Shaping a nanobody against a response regulator receiver protein

The target is a response regulator receiver protein from Bacteroidota, possibly one domain of a longer chain. Its binding site combines helices, strand ends and two glycine-rich loops. The binder is a 114-residue nanobody with three variable loops, CDR1 to CDR3. All structures and binding effects here are inferred by computation, not measured.

Target sequence: MNPLHILIIGRHQQIMETVVRLIESQRGWSAKGALTDDEAVALFQQENFDLVLIGGGVEETSEEKLKEVFLKKNPAVKIIRHYGGGSGLLFNEIHEAIAETSK

Starting nanobody: QVQLVESGGGLVQAGGSLRLSCAASGSIISNAYAGWYRQAPGKQRELVAAIFPDGKIEYADSVKGRFTLSRDNAKNTVYLQMNSLKPEDTAVYYCNVIDEGDYWGQGTQVTVSS

Numbering is sequential along each chain, with no antibody scheme applied. Every substitution is in the binder. Each trial modifies, and is compared with, the reference: the best design so far, initially the starting nanobody.

Problem 1. Predict which way Asp99Gly, Glu100Ala and Gly101Trp in CDR3 shift affinity.

Solution. Downward; predicted affinity drops. In the reference, the backbones of Asp99 and Glu100 hydrogen-bond to the target's Thr18 and Arg21, while Gly101 grazes its Thr18. The variant cannot be placed reliably, so a floppier loop or a crowded tryptophan are only guesses.

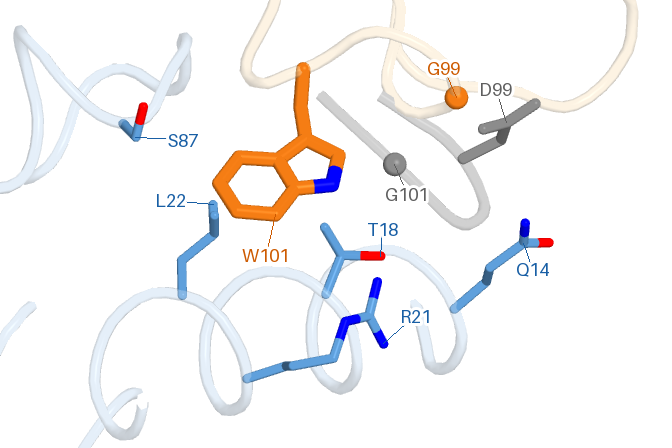
Gly101Trp and Asp99Gly overlaid on the reference pose near the target's Thr18 and Arg21, with old side chains gray, new ones orange and target residues blue. Only one of the repeated predictions is pictured each time, with dashes for its possible hydrogen bonds; the text counts only contacts that most of the models share.

Problem 2. Does Lys56Gly in CDR2 gain or lose affinity?

Solution. It is predicted to lose affinity. Lys56 lies against the target's Gly57 and hydrogen-bonds to its backbone. The variant's pose is uncertain, but glycine may cost both contact surface and loop stiffness.

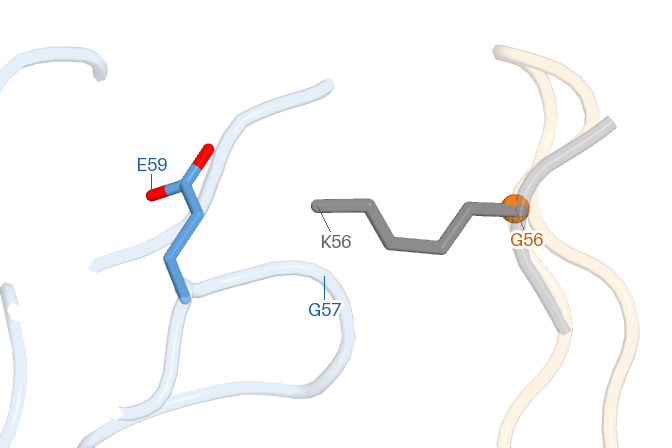
Lys56Gly overlaid on the reference pose beside the target's Gly57 and Glu59.

Problem 3. Would the nanobody bind better or worse after Lys56Arg?

Solution. Neither; predicted binding is similar, and lysine stays. Arginine only brushes the target's Gly57, Val58 and Glu59, while framework Trp104 gains contact with target Gly85. Lysine's hydrogen bond therefore seems dispensable when a long, positive side chain remains.

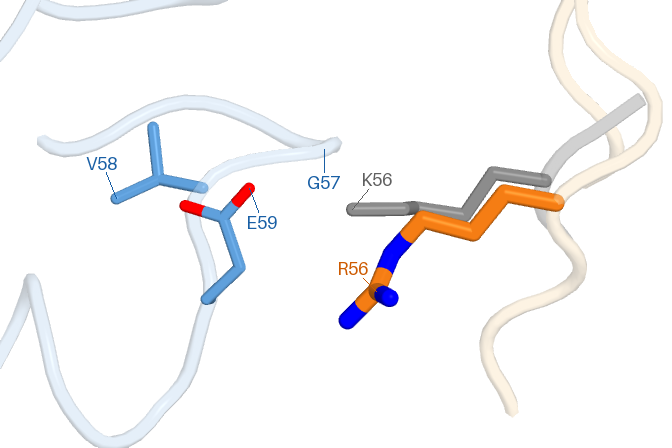
Lys56Arg beside the target's Gly57, Val58 and Glu59.

Problem 4. Tighter or looser binding after Tyr33Asn in CDR1, Pro53Ala in CDR2 and Asn96His in CDR3?

Solution. Looser, by prediction. Tyr33 covers the target's Ile15, Gly84 and Gly85, Pro53 rests on its His12 and Ile15, and Asn96 bonds to its Gly86 backbone. Removing two rings plausibly uncovers the greasy target Ile15, but no dependable pose emerges and no substitution is isolated.

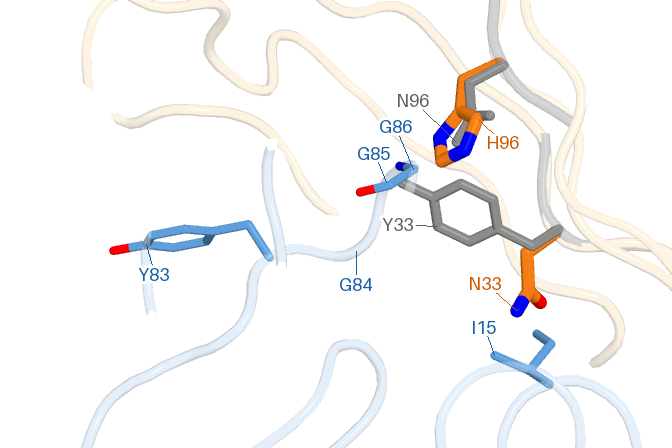
Tyr33Asn and Asn96His overlaid on the reference pose near the target's Ile15 and Gly84 to Gly86.

Problem 5. In which direction do Tyr33His, Ile98Gln and Asp99Asn move affinity?

Solution. Neither; affinity is computed to be about unchanged, and the reference stays. Tyr33 and CDR3's Ile98 both press on the target's Gly85, and Ile98 also on its Thr18. The new contacts are unresolved, so the tie is weak evidence that polar replacements suit these places.

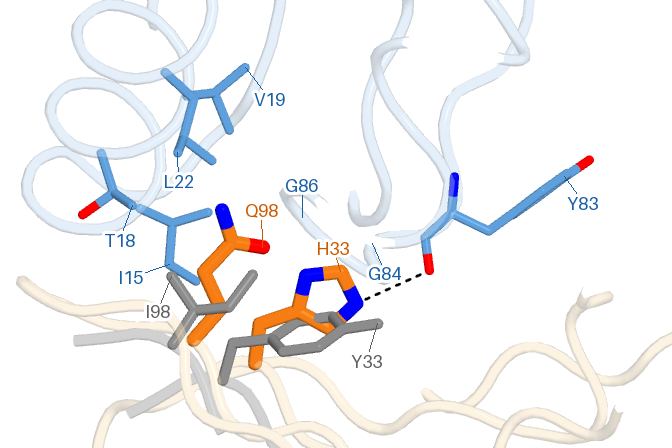
Tyr33His and Ile98Gln near the target's Ile15, Thr18 and Gly84.

Problem 6. Is affinity gained or lost with Asp99Glu, Glu100Tyr and Gly101Leu?

Solution. Lost, according to the prediction. This CDR3 stretch holds the target's Thr18 and Arg21 through its backbone. Three larger side chains might disturb that fit, though without a trustworthy pose the cause stays open.

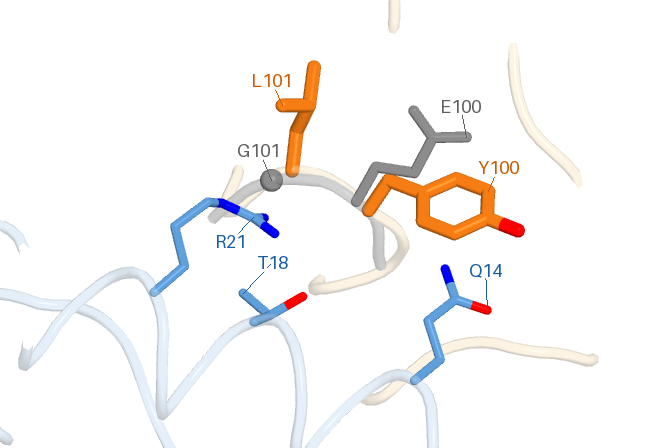
Glu100Tyr and Gly101Leu overlaid on the reference pose near the target's Gln14, Thr18 and Arg21.

Problem 7. With Asn31Leu in CDR1, would the nanobody bind better or worse?

Solution. Worse, in the model. Asn31 only skims the target's Gln14, so leucine may have little to bury itself against. The variant has no reliable pose, and so faint a contact does not explain the loss.

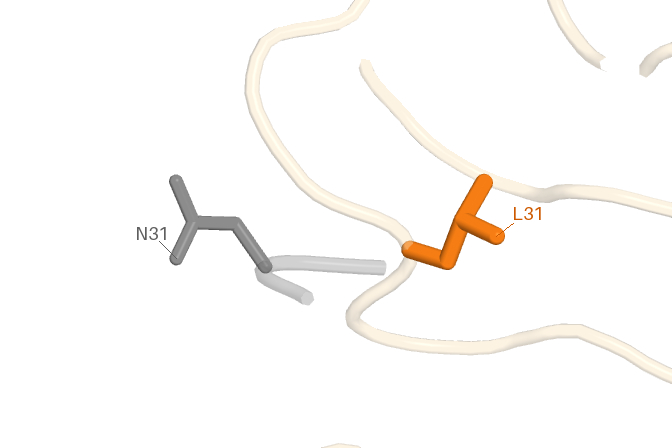
Asn31Leu overlaid on the reference pose, with no target residue near enough to draw.

Problem 8. Tighter or looser after Asp54Glu in CDR2 and Asp102Leu in CDR3?

Solution. Looser binding is expected. Asp54 hydrogen-bonds to the target's His12, while Asp102 touches its Leu22 and Gly86 and bonds to its Ser87 backbone. Leucine's side chain cannot hydrogen-bond and glutamate changes the reach; either could matter, as the new pose is unsettled.

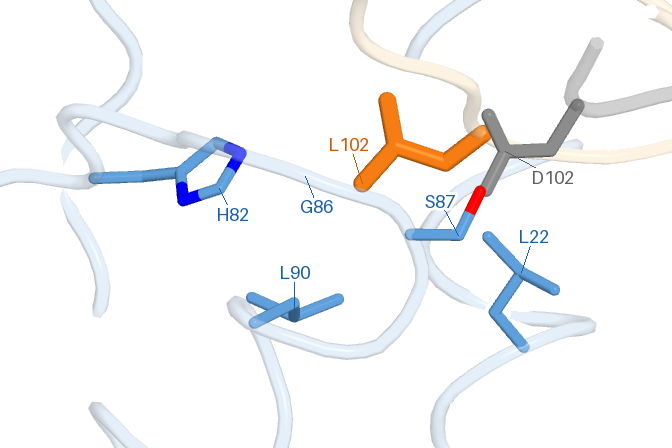
Asp102Leu near the target's Leu22, Gly86 and Ser87.

Problem 9. Predict how affinity shifts with Phe52Leu in CDR2 plus Ile98Val and Gly101Ala in CDR3.

Solution. Downward; a drop is predicted. Phe52 lies on the target's His12, Ile15 and Gly56, and Ile98 on its Thr18 and Gly85. Shrinking both could leave gaps, and alanine could constrain CDR3, but the variant's placement is too uncertain to tell.

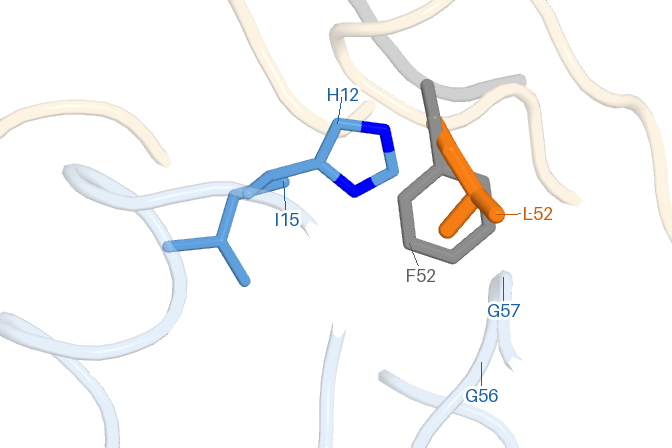
Phe52Leu overlaid on the reference pose near the target's His12, Ile15 and Gly56.

Problem 10. Does the combination of Glu58Lys in CDR2 with Asp99Thr and Glu100His in CDR3 gain or lose affinity?

Solution. It gains a great deal of predicted affinity and becomes the reference. Position 58 gives up a salt bridge to the target's Arg81 and contacts with its Gly56 and Gly57; lysine lies against target Tyr83 instead. Thr99 keeps the backbone bond to target Thr18. His100 touches the target's Gln14 and bonds through its own backbone to both Thr18 and Arg21 there.

Tyr33 moves its hydrogen bond from the target's Gly85 to its Gly56, and framework Tyr37 gains one to the target's Tyr83 backbone. Shedding three negative charges may allow this reseating, though no single substitution can take the credit.

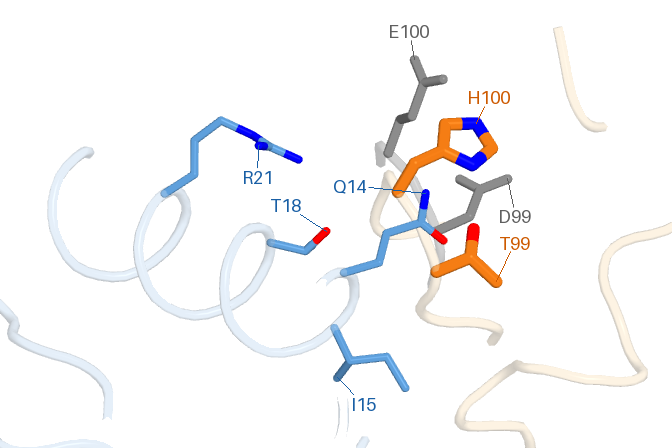
Glu100His and Asp99Thr near the target's Gln14, Thr18 and Arg21.

Problem 11. Would binding be better or worse after Lys58Ile and Gly101Glu?

Solution. Much worse, the prediction says. Glu101 forms a salt bridge with the target's Arg21, but Ile58 hardly reaches target Tyr83, and Tyr33 loses its bond to target Gly56. A short, branched side chain may be a poor substitute for lysine's long one; the new ion pair does not rescue the variant.

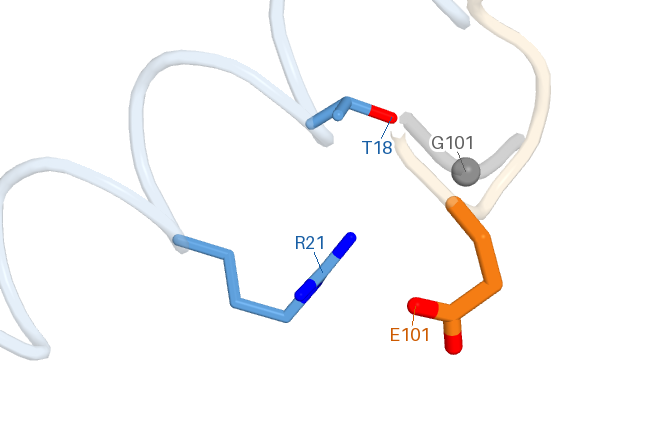
Gly101Glu beside the target's Thr18 and Arg21.

Problem 12. Tighter or looser with Tyr33Phe, Lys58Glu and Ile98Met?

Solution. Far looser, as modelled. The substitutions remove the hydroxyl from Tyr33, which bonds to the target's Gly56, reverse the charge beside its Tyr83, and reshape the side chain on its Thr18, Gly84 and Gly86. No credible pose separates these effects.

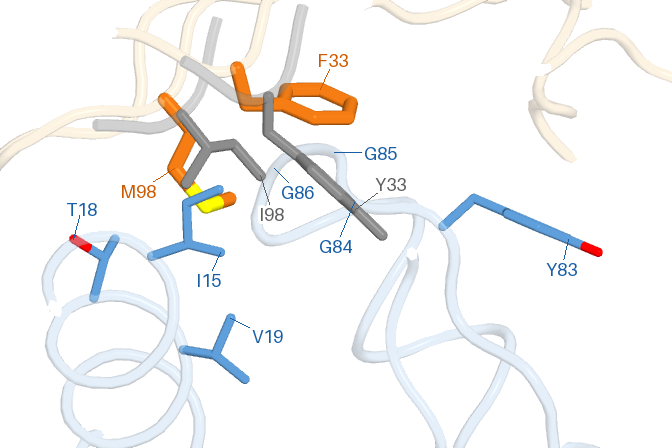
Tyr33Phe and Ile98Met near the target's Ile15, Thr18 and Gly84.

Problem 13. Which way do Asn96Leu, Ile98Thr and Thr99Asn, all in CDR3, push affinity?

Solution. Downward; predicted affinity falls sharply. Asn96 hydrogen-bonds to the target's Gly85 backbone, and Ile98 supplies nonpolar bulk beside its Thr18. Swapping polar and nonpolar character at these places may spoil both roles, although the variant's pose is undetermined.

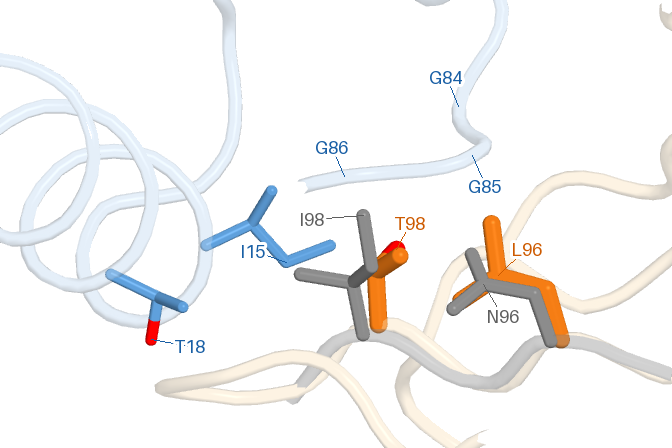
Ile98Thr and Asn96Leu overlaid on the reference pose near the target's Thr18 and Gly85.

Problem 14. Does Ile98Leu alone gain or lose affinity?

Solution. It gains predicted affinity and becomes the reference. Leucine keeps the contacts with the target's Thr18 and Gly86 and trades target Gly84 for Ile15. Branching farther from the backbone apparently lets it reach this hydrophobic partner, outweighing lost contacts between Phe52 and target Gly57 and between His100 and target Gln14.

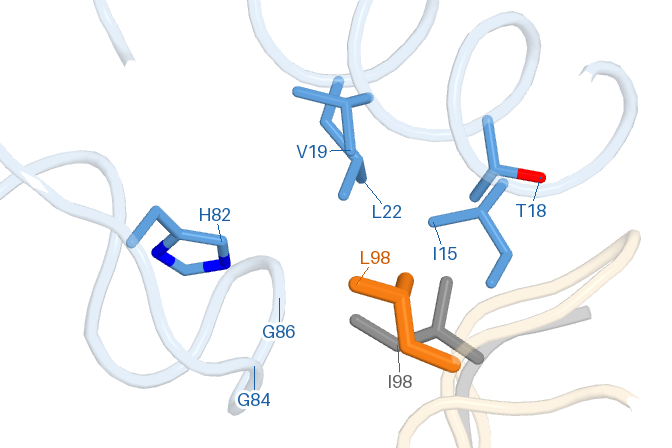
Ile98Leu among the target's Ile15, Thr18 and Gly86.

Problem 15. Would the nanobody bind better or worse after Tyr33Phe alone?

Solution. Far worse, by computation. The ring still lies on the target's Ile15 and Gly84, and also meets its Gly56 and Tyr83, but the hydrogen bond to the target's Gly56 backbone disappears. Since only the hydroxyl is removed, that bond probably matters greatly in this pose.

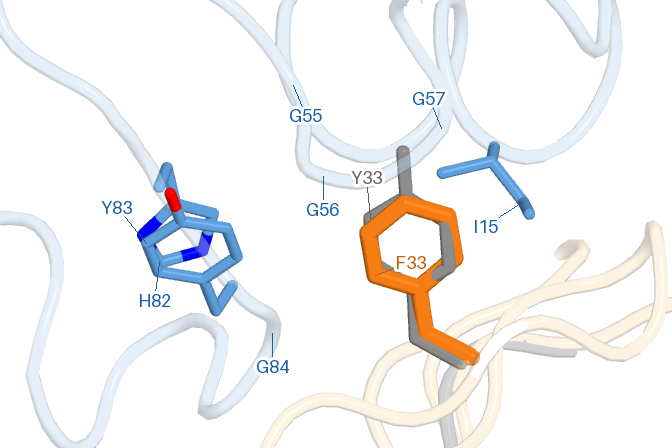
Tyr33Phe near the target's Ile15, Gly56, Tyr83 and Gly84.

Problem 16. Tighter or looser after Ser30Ala in CDR1, Lys58Glu and Leu98Ile?

Solution. Much looser binding is predicted. Position 30 makes no lasting contact either way. Glu58 still touches the target's Tyr83, but Ile98 lacks leucine's contact with target Gly86, and Tyr33 loses its bond to target Gly56. Leu98Ile undoes an earlier predicted gain, and the charge reversal may add to the cost.

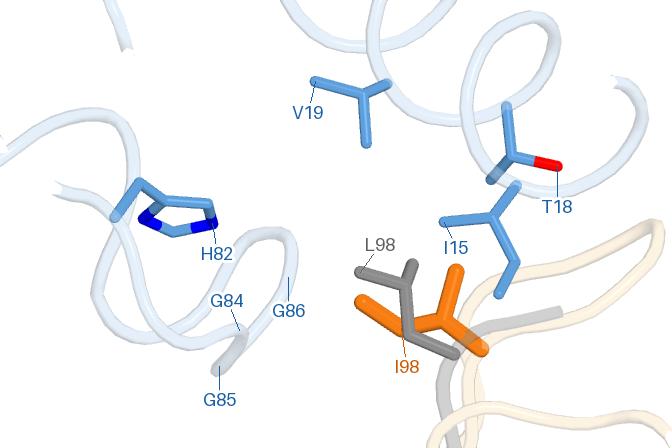
Leu98Ile near the target's Ile15, Thr18 and Gly86.

Problem 17. Predict the effect of Asn96Thr and Leu98Gly on affinity.

Solution. Downward; a large drop is expected. Thr96 loses the hydrogen bond to the target's Gly85, and Gly98 abandons its Ile15, Thr18 and Gly86. The binder shifts, with Tyr33 leaving target Ile15 and Gly56 for target Tyr83. Together, these CDR3 side chains seem to hold the pose in place.

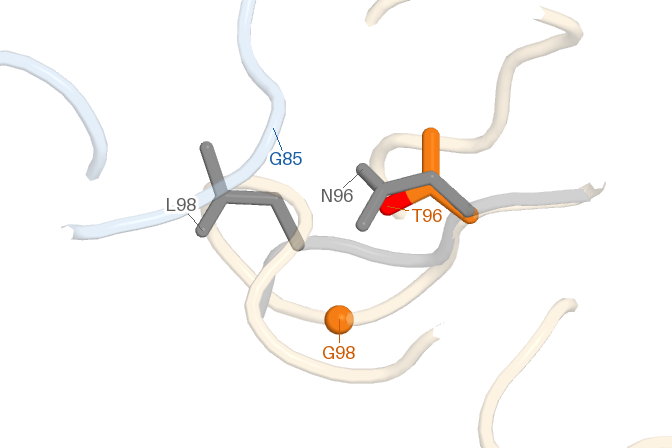
Leu98Gly and Asn96Thr near the target's Gly85, with the old binder overlaid on the new pose.

Problem 18. Do Phe52Leu and Asp54Asn in CDR2 gain or lose affinity?

Solution. They gain predicted affinity and are kept. Leu52 retains phenylalanine's contacts with the target's Gly56 and Tyr83, and Asn54 reaches target Gly57, whereas Asp54 no longer has a stable partner in the reference. Tyr33 adds packing and a hydrogen bond to the target's His82 backbone, perhaps because its neighbor is smaller. Phe52Leu is also part of trial 9's predicted loss, so context matters and the credit cannot be divided.

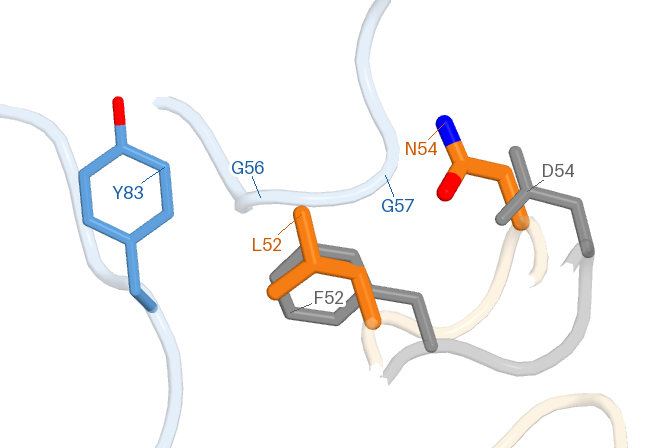
Phe52Leu and Asp54Asn beside the target's Gly56, Gly57 and Tyr83.

This variant is the best overall, with a confidently modelled interface and far better predicted binding than the start. It carries Phe52Leu, Asp54Asn, Glu58Lys, Ile98Leu, Asp99Thr and Glu100His.

Final nanobody: QVQLVESGGGLVQAGGSLRLSCAASGSIISNAYAGWYRQAPGKQRELVAAILPNGKIKYADSVKGRFTLSRDNAKNTVYLQMNSLKPEDTAVYYCNVLTHGDYWGQGTQVTVSS

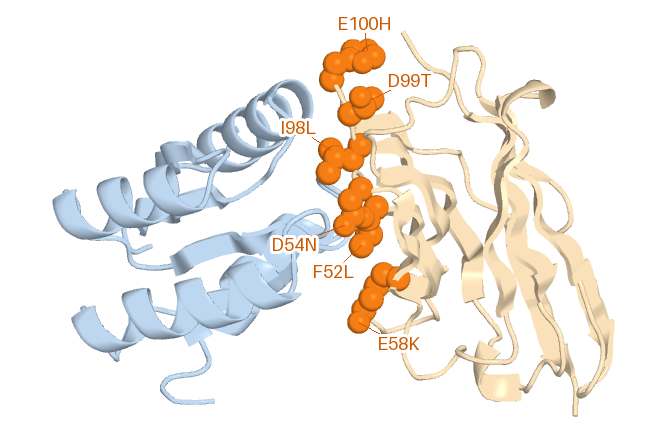
The whole final complex, with the target pale blue, the binder pale orange and side chains that differ from the start as orange spheres.

The predictions favor a binder that offers hydrogen bonds to the target's exposed backbone. Tyr33 uses its hydroxyl at the target's Gly56 and His82, with Tyr37 bonding to target Tyr83 and Gly85, Asn96 to target Gly85, and Asp102 to target Ser87. They also favor well-shaped nonpolar contact: leucine at 98 and proline at 53 against the target's Ile15, and the framework against its Leu89. Leu52, Asn54 and Lys58 line the target's Gly56, Gly57 and Tyr83, while the backbones of Thr99 and His100 hold its Thr18 and Arg21; these five choices are supported only in combination.

The predictions weigh most directly against phenylalanine at 33, glycine at 56, leucine at 31 and isoleucine in place of Leu98. With less certainty, because other substitutions come along, they discourage replacing Asn96, Asp102 or Gly101, shrinking position 98, and putting glutamate or isoleucine at 58.